The target was an OmpR/PhoB-type domain-containing protein from Bacillales.

Target sequence: MYLDKDCYLDVSQEVLVKRGLRIHFSRIQFRILERLAQDICRPVSSEEIIAYAWGPHSLVSKDELYVYINRIRNRLEDNPKKPKYLLSVRGYGYILFQRVKDTDLLKKH

Starting nanobody (VHH), numbered sequentially along the chain: QLQLVESGGGLVQAGGSMRLSCAASRNIFLYELGWHRQAPGKQRELVAKILIGSTTYADSVKGRFTISRDNTKNTVYLQMNSLKVEDTAVYYCAAFSLIGEGKYWGQGTQVTVSS

Backbone model:
């Protein structure tokens, strides 16, 4: 799955290929990305992400999820403080975007 | 650039009902949508807002007003029941981006409730 022309998420190998570099994620980090990628360009609630990554009866808080989101951003984003792929959805959860060419405004359809 | 156009306002008798519509120029899925109102000489106030999976109402309208959205039509609605003279105002549709800083307003529609 391409997030950008130079950024490819390989779900089967659990890696990010960014500008030709292979970047591995921890199991939990990858499950978070996998859940978001299943609904690419659509928001996923914090509760759904937690249930997928840690299991449906996990005691993991939204604050702990936020720590993992920041760790993913540090590997995924060019500037983790100004993310362009992994964005917060205020009051809900997170969204993973595709940024394929400047003319493609994140999925007309 | 998100454009918002309200419709459905007008004159209504106290105790009556009215439905406002707000058509958006593009997909509204990643927006907090809301209705605000401004009575003459007063500041604009929140009436109702709808976020993914939740709604919030001003205390003065709880139980009388219902906000809803239709993402397939890019439209948000305000159903107003048991209208009071105090509900007389210009009603504005608002859309605030959930993933950024975009804040958009409609031009407003007048609602007048007569005794």
């Amino acid at each position: 799955m391409y997030l950008d022309k130079d950024c490819y998420l390989d779900v089967s190998q659990e890696v990010l290929v960014k500008r030709g570099l292979r970047i591995h994620f921890s199991r939990i980090q990858f499950r978070i990305l996998e859940r978001l990628a299943q609904d690419i360009c659509r928001p996923v609630s914090s509760e759904e992400i937690i249930a997928y990554a840690w299991g449906p009866h996990s005691l993991v808080s939204k604050d702990e999820l936020y720590v993992y989101i920041n760790r993913i951003r540090n590997r995924l984003e060019d500037n983790p403080k100004k993310p362009k792929y992994l964005l917060s959805v205020r009051g809900y959860g997170y969204i993973l975007f595709q940024r394929v060419k400047d003319t493609d405004l994140l999925k007309k359809h | 650039q998100l454009q918002l156009v309200e419709s459905g306002g007008g004159l209504v008798q106290a105790g009556g009902s009215m439905r406002l519509s707000c058509a958006a120029s593009r997909n509204i899925f990643l927006y907090e949508l809301g209705w605000h109102r401004q009575a003459p000489g007063k500041q604009r106030e929140l009436v109702a807002k709808i976020l993914i999976g939740s709604t919030t109402y001003a205390d003065s309208v709880k139980g009388r007003f219902t906000i809803s959205r239709d993402n397939t039509k890019n439209t948000v609605y305000l159903q107003m029941n048991s209208l009071k003279v105090e509900d007389t105002a210009v009603y504005y549709c608002a859309a605030f981006s959930l993933i950024g800083e975009g804040k958009y307003w409609g031009q407003g529609t007048q609602v007048t409730v007569s005794s």

No experimental data stand behind these structures or binding outcomes; all are computed predictions.

In round 1, were the binder to take on L30A+L51D+L98D, the predicted result would be a loss of binding. The changes shortened a leucine in CDR1 and replaced leucines in CDR2 and CDR3 with aspartates. Neither the start nor the variant could be placed reliably on the target, so contacts offered no explanation. The start remained the current lead.

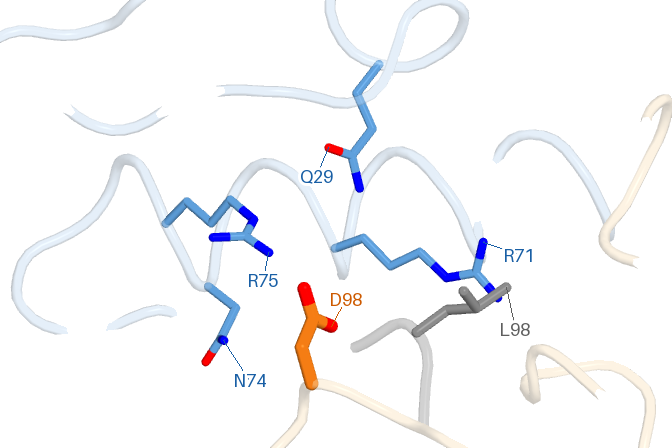
L98D near target Q29, R71, N74 and R75, with the old binder laid onto the new pose (old side chain gray, new one orange, target residues blue). Only one of the repeated predictions is pictured each time, with dashes for its possible hydrogen bonds; the text counts only contacts that most of the models share.

Round 2 concerned F29D+L30W, which weakened predicted affinity for the target. In CDR1, an aromatic ring became an acid and the neighboring leucine became a bulky indole. The binding mode stayed uncertain, and neither change could be blamed individually.

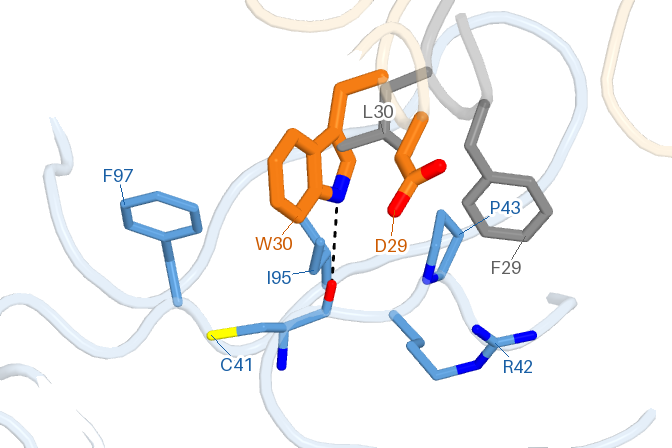
F29D+L30W with target C41, R42, P43, I95 and F97.

In round 3, variant L51Y+I52W was predicted to be affinity-lowering. Placing large aromatics side by side in CDR2 again gave no dependable pose to interpret, and the start was kept.

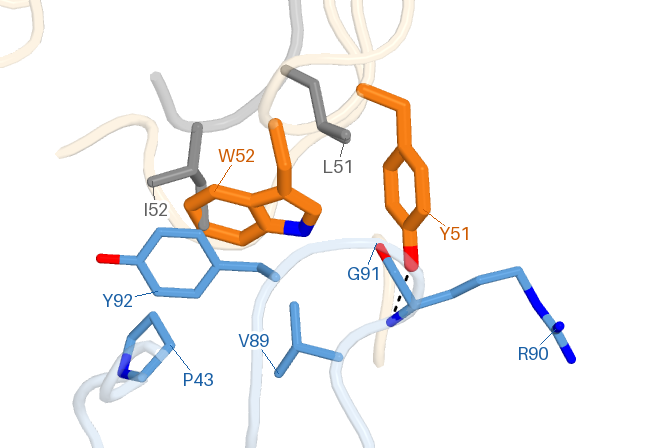
L51Y+I52W with target P43, V89, R90, G91 and Y92.

Taking on G53K in round 4 gave an improvement in predicted binding. The binder now had a credible pose, although its new CDR2 lysine only grazed target Y92. So marginal a contact hardly explained the gain; replacing a flexible glycine may instead have steadied the loop. This variant became the current lead.

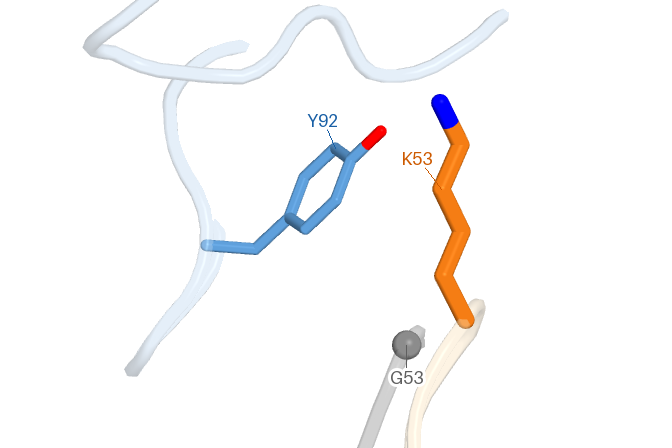
G53K with target Y92.

In round 5, F29D+E101D greatly improved computed affinity. Binder F29 had rested against target P43, whereas D29 made no lasting contact, and CDR3 position 101 made none with either acid. The contacts therefore did not explain the gain, and neither change could be credited alone. F29D had also been part of the unfavorable pair in round 2, suggesting that its partner change or the background mattered. Both changes joined G53K in the current lead.

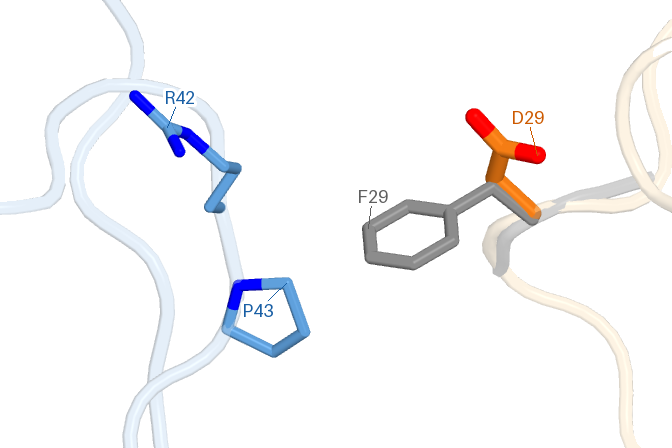
F29D with target R42 and P43.

Variant L98Q, in round 6, was predicted to be strongly affinity-lowering. In CDR3, L98 had packed against target V89 and R90 while forming a backbone-to-backbone hydrogen bond with R90. With glutamine, the binder lost its well-defined placement. Because glutamine can offer the same backbone groups, the likely cause was the loss of nonpolar packing that held them in position. L98 was retained.

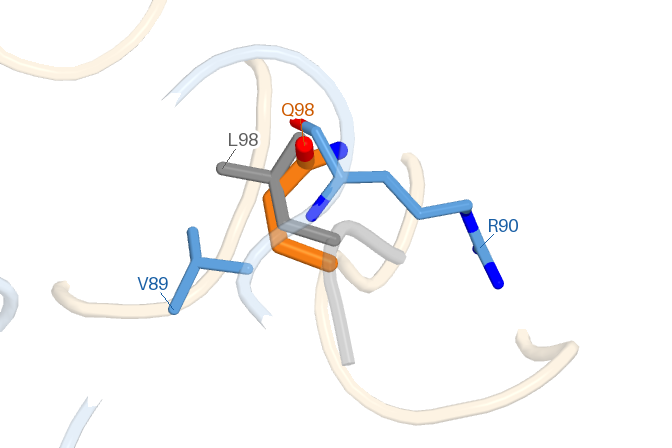
L98Q with target V89 and R90.

Were the current lead to adopt L51V+S97T, as tried in round 7, the expected result would be a large loss of binding. Binder L51 had lain against target Y92, and binder S97 had made a backbone hydrogen bond to target R90; the variant had no reliable pose. Both new residues branch close to the backbone, which might have distorted the loops, and valine also has less reach than leucine. Their effects were not separated, and both were dropped.

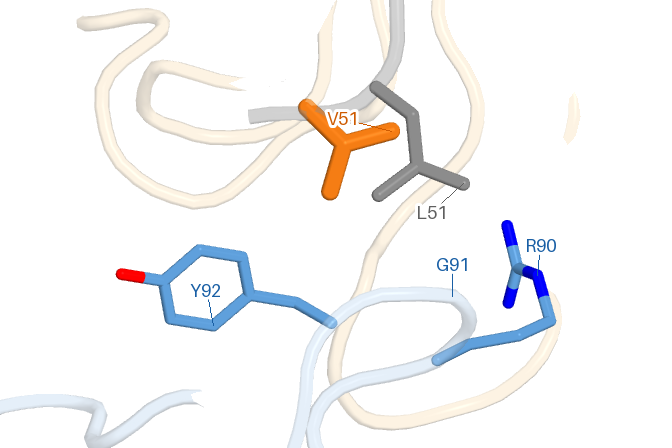
L51V with target R90, G91 and Y92.

Round 8 concerned F96D, which left predicted affinity about as it was. In CDR3, F96 had made no persistent target contact, while D96 formed a salt bridge with target R90. However, the backbone hydrogen bond from binder G100 to that same arginine disappeared. One interaction may simply have offset the other, and exposed salt bridges often add little because both charges must shed water. The change was not carried forward.

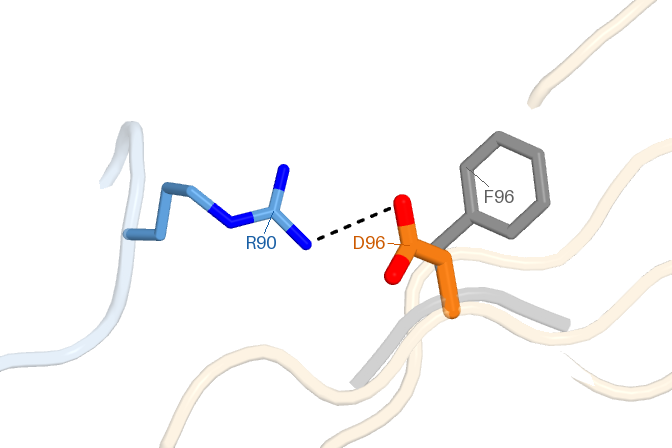
F96D with target R90.

In round 9, variant L30H was computed to be strongly affinity-lowering and was set aside. Binder L30 had spanned a nonpolar patch formed by target P43, I95 and F97, but histidine kept only the contact with F97. Its flat, polar ring probably covered this surface less well than the branched hydrocarbon of leucine.

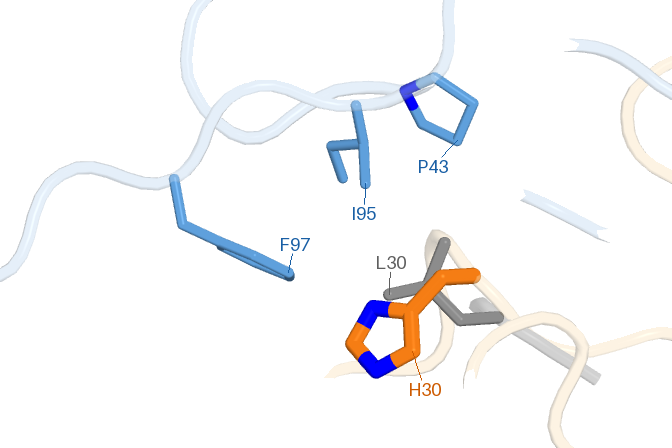
L30H with target P43, I95 and F97.

Adopting I52L in round 10 resulted in a large loss of predicted binding. Binder I52 had nestled against target P43 and Y92, and the leucine variant could not be positioned with confidence. The two side chains are isomers of similar hydrophobicity, so the result pointed to shape: moving the branch may have spoiled the fit or altered CDR2. The current lead was unchanged.

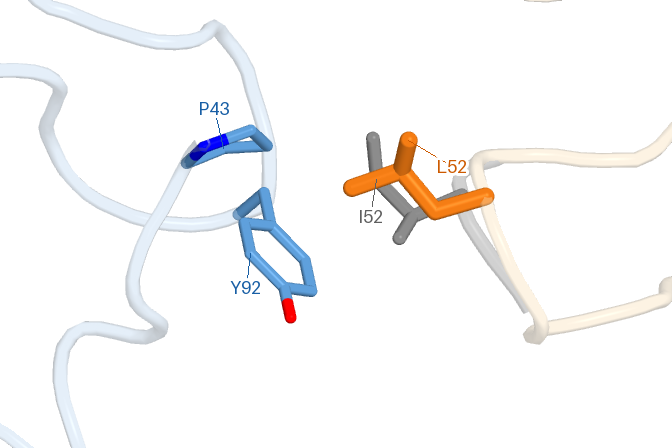
I52L with target P43 and Y92, the variant laid onto the earlier design's pose.

In round 11, I52T+S97R sharply weakened modelled affinity and was rejected. No trustworthy pose remained to replace the packing of binder I52 on target P43 and Y92, or the backbone hydrogen bond of binder S97 to target R90. Threonine kept the branching of isoleucine but was smaller and polar, while arginine brought bulk and a like charge near R90. Either could have been responsible.

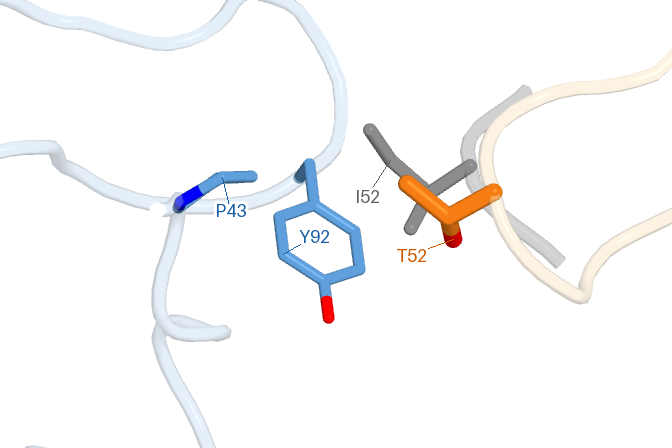
I52T with target P43 and Y92, the variant superimposed on the earlier design's pose.

Variant I52L+F96E, in round 12, was predicted to be strongly affinity-lowering and was discarded. Binder I52 had contacted target P43 and Y92, whereas binder F96 had lacked a stable partner; after the changes, the pose was uncertain. I52L alone had been enough for a large loss, and an acid at position 96 evidently did not rescue it.

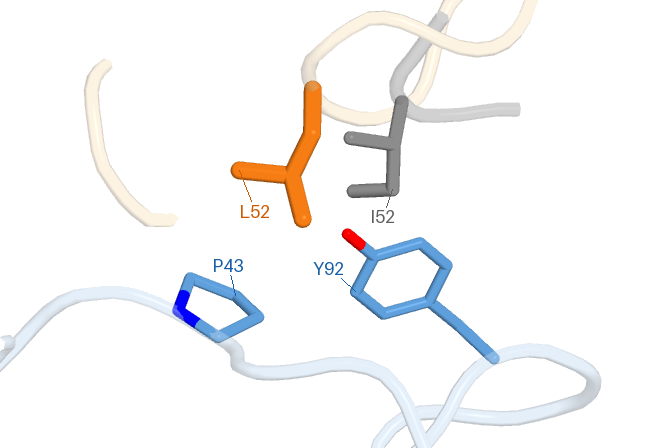
I52L with target P43 and Y92.

In round 13, were the binder to take on L30W+L98Y+G100W, the computed result would be a large loss of binding. Binder L30 had covered target P43, I95 and F97, binder L98 had engaged target V89 and R90, and binder G100 had made a backbone hydrogen bond to R90. With aromatics at all three positions, no convincing binding mode emerged. Crowding was a plausible cause, though it could not be assigned to one site, and none of the changes was kept.

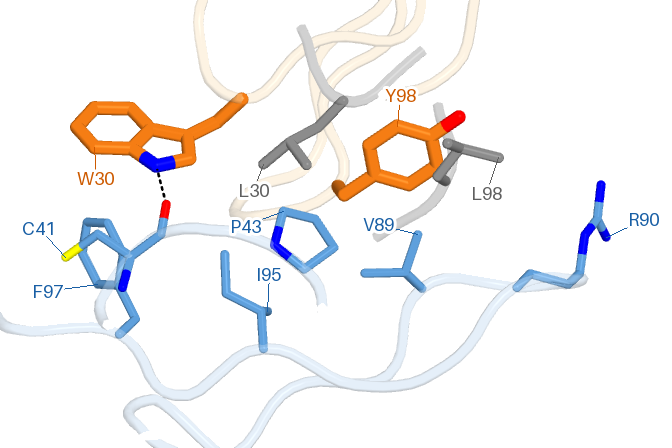
L30W+L98Y with target C41, P43, V89, R90, I95 and F97.

Round 14 concerned L51H+I52F+T55P, which improved predicted affinity. Binder position 51 exchanged its packing on target Y92 for a histidine hydrogen bond to the backbone of target R90 and a contact with G91. Binder F52 preserved the contacts with target P43 and Y92 and also reached V89, consistent with a broader ring covering more nonpolar surface. Position 55 had no sustained target contact before or after, although proline may have stiffened CDR2. The individual contributions were unresolved, and all three changes entered the current lead.

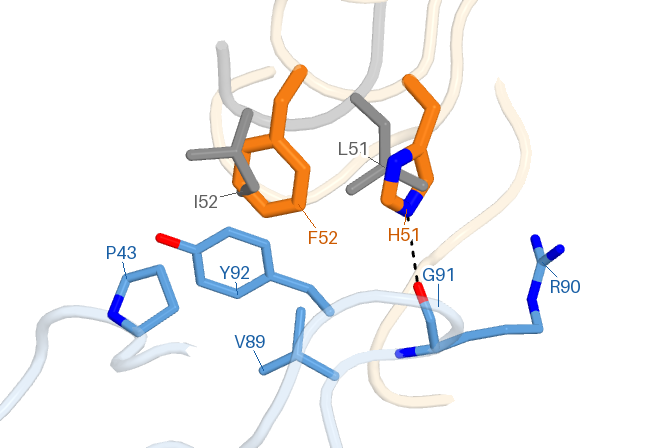
L51H+I52F with target P43, V89, R90, G91 and Y92.

In round 15, variant F52V+I99Y was modelled as strongly affinity-lowering and was not retained. Binder F52 had covered target P43, V89 and Y92, while I99 in CDR3 had sat against target L87, V89 and F97. The variant lacked a reliable placement. Valine may have been too small for the first patch, or tyrosine too large and polar for the second.

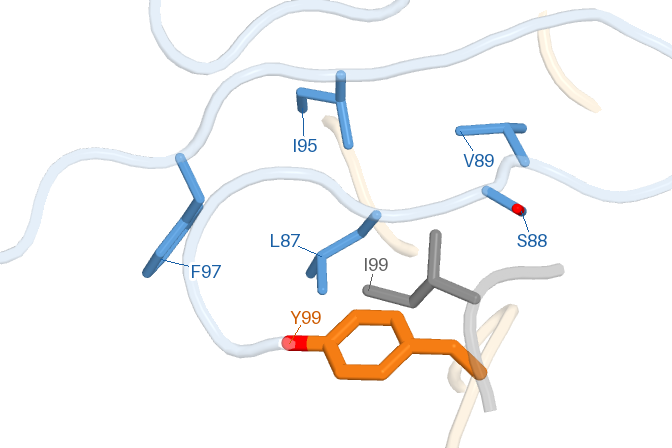
I99Y with target L87, S88, V89, I95 and F97.

Taking on H51D+I99R+D101E in round 16 brought a large loss of predicted binding, and the pose became uncertain. Binder H51 had engaged target G91 and the R90 backbone, and binder I99 had contacted target L87, V89 and F97; binder D101 had no steady partner. Charged aspartate cannot donate a side-chain hydrogen bond as histidine can, and arginine is costly to bury against hydrophobic residues. Either might explain the loss, though a contribution from D101E could not be excluded. The current lead stood.

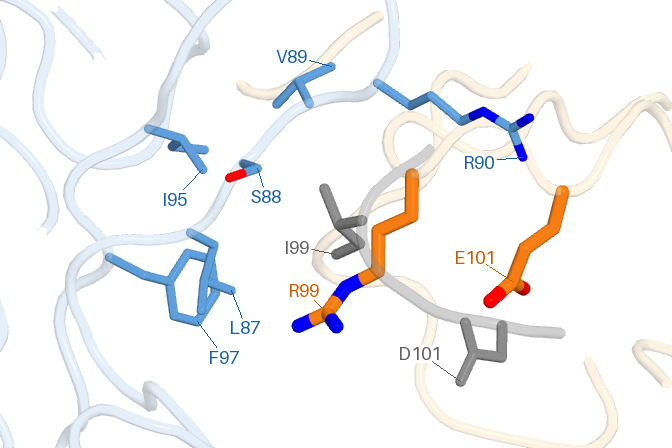
I99R+D101E with target L87, S88, V89, R90, I95 and F97.

The best design overall came from round 14 and carried F29D+L51H+I52F+G53K+T55P+E101D. It had a confidently modelled interface and was predicted to bind far better than the start.

Final sequence: QLQLVESGGGLVQAGGSMRLSCAASRNIDLYELGWHRQAPGKQRELVAKIHFKSPTYADSVKGRFTISRDNTKNTVYLQMNSLKVEDTAVYYCAAFSLIGDGKYWGQGTQVTVSS

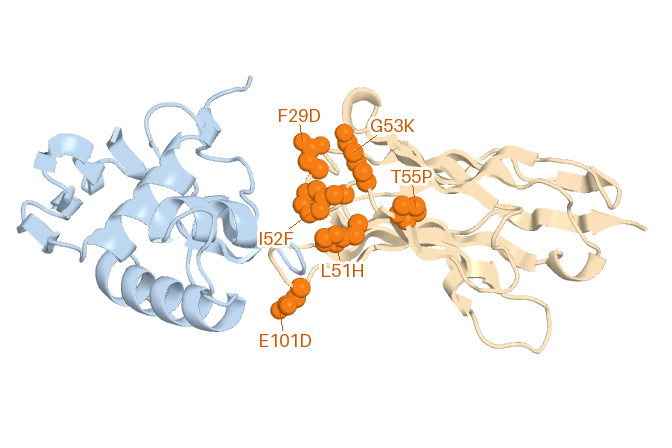
The whole final complex, with the target pale blue, the binder pale orange and side chains that differ from the start as orange spheres.

Overall, the predictions favored a binder that hydrogen-bonded to target R90 and covered the surrounding nonpolar surface with closely fitting side chains. In CDR1, this meant leucine at 30 against target P43. In CDR2, it meant histidine at 51 against target G91 and the R90 backbone, together with phenylalanine at 52 over P43, V89 and Y92. In CDR3, S97 and L98 supplied backbone hydrogen bonds to target R90, while aliphatic L98 and I99 between them covered target L87, V89 and F97. Binder D29, K53, P55 and D101 belonged to the favored combination despite little or no direct contact.

The predictions disfavored polar replacements for binder L30 and L98, and leucine at 52. They also disfavored combinations that shrank residue 52, replaced S97, put tyrosine or arginine at 99, or loaded the contact loops with tryptophan and tyrosine. An added salt bridge to target R90 brought no predicted advantage, so the priority they suggested was to preserve nonpolar fit and backbone hydrogen bonding.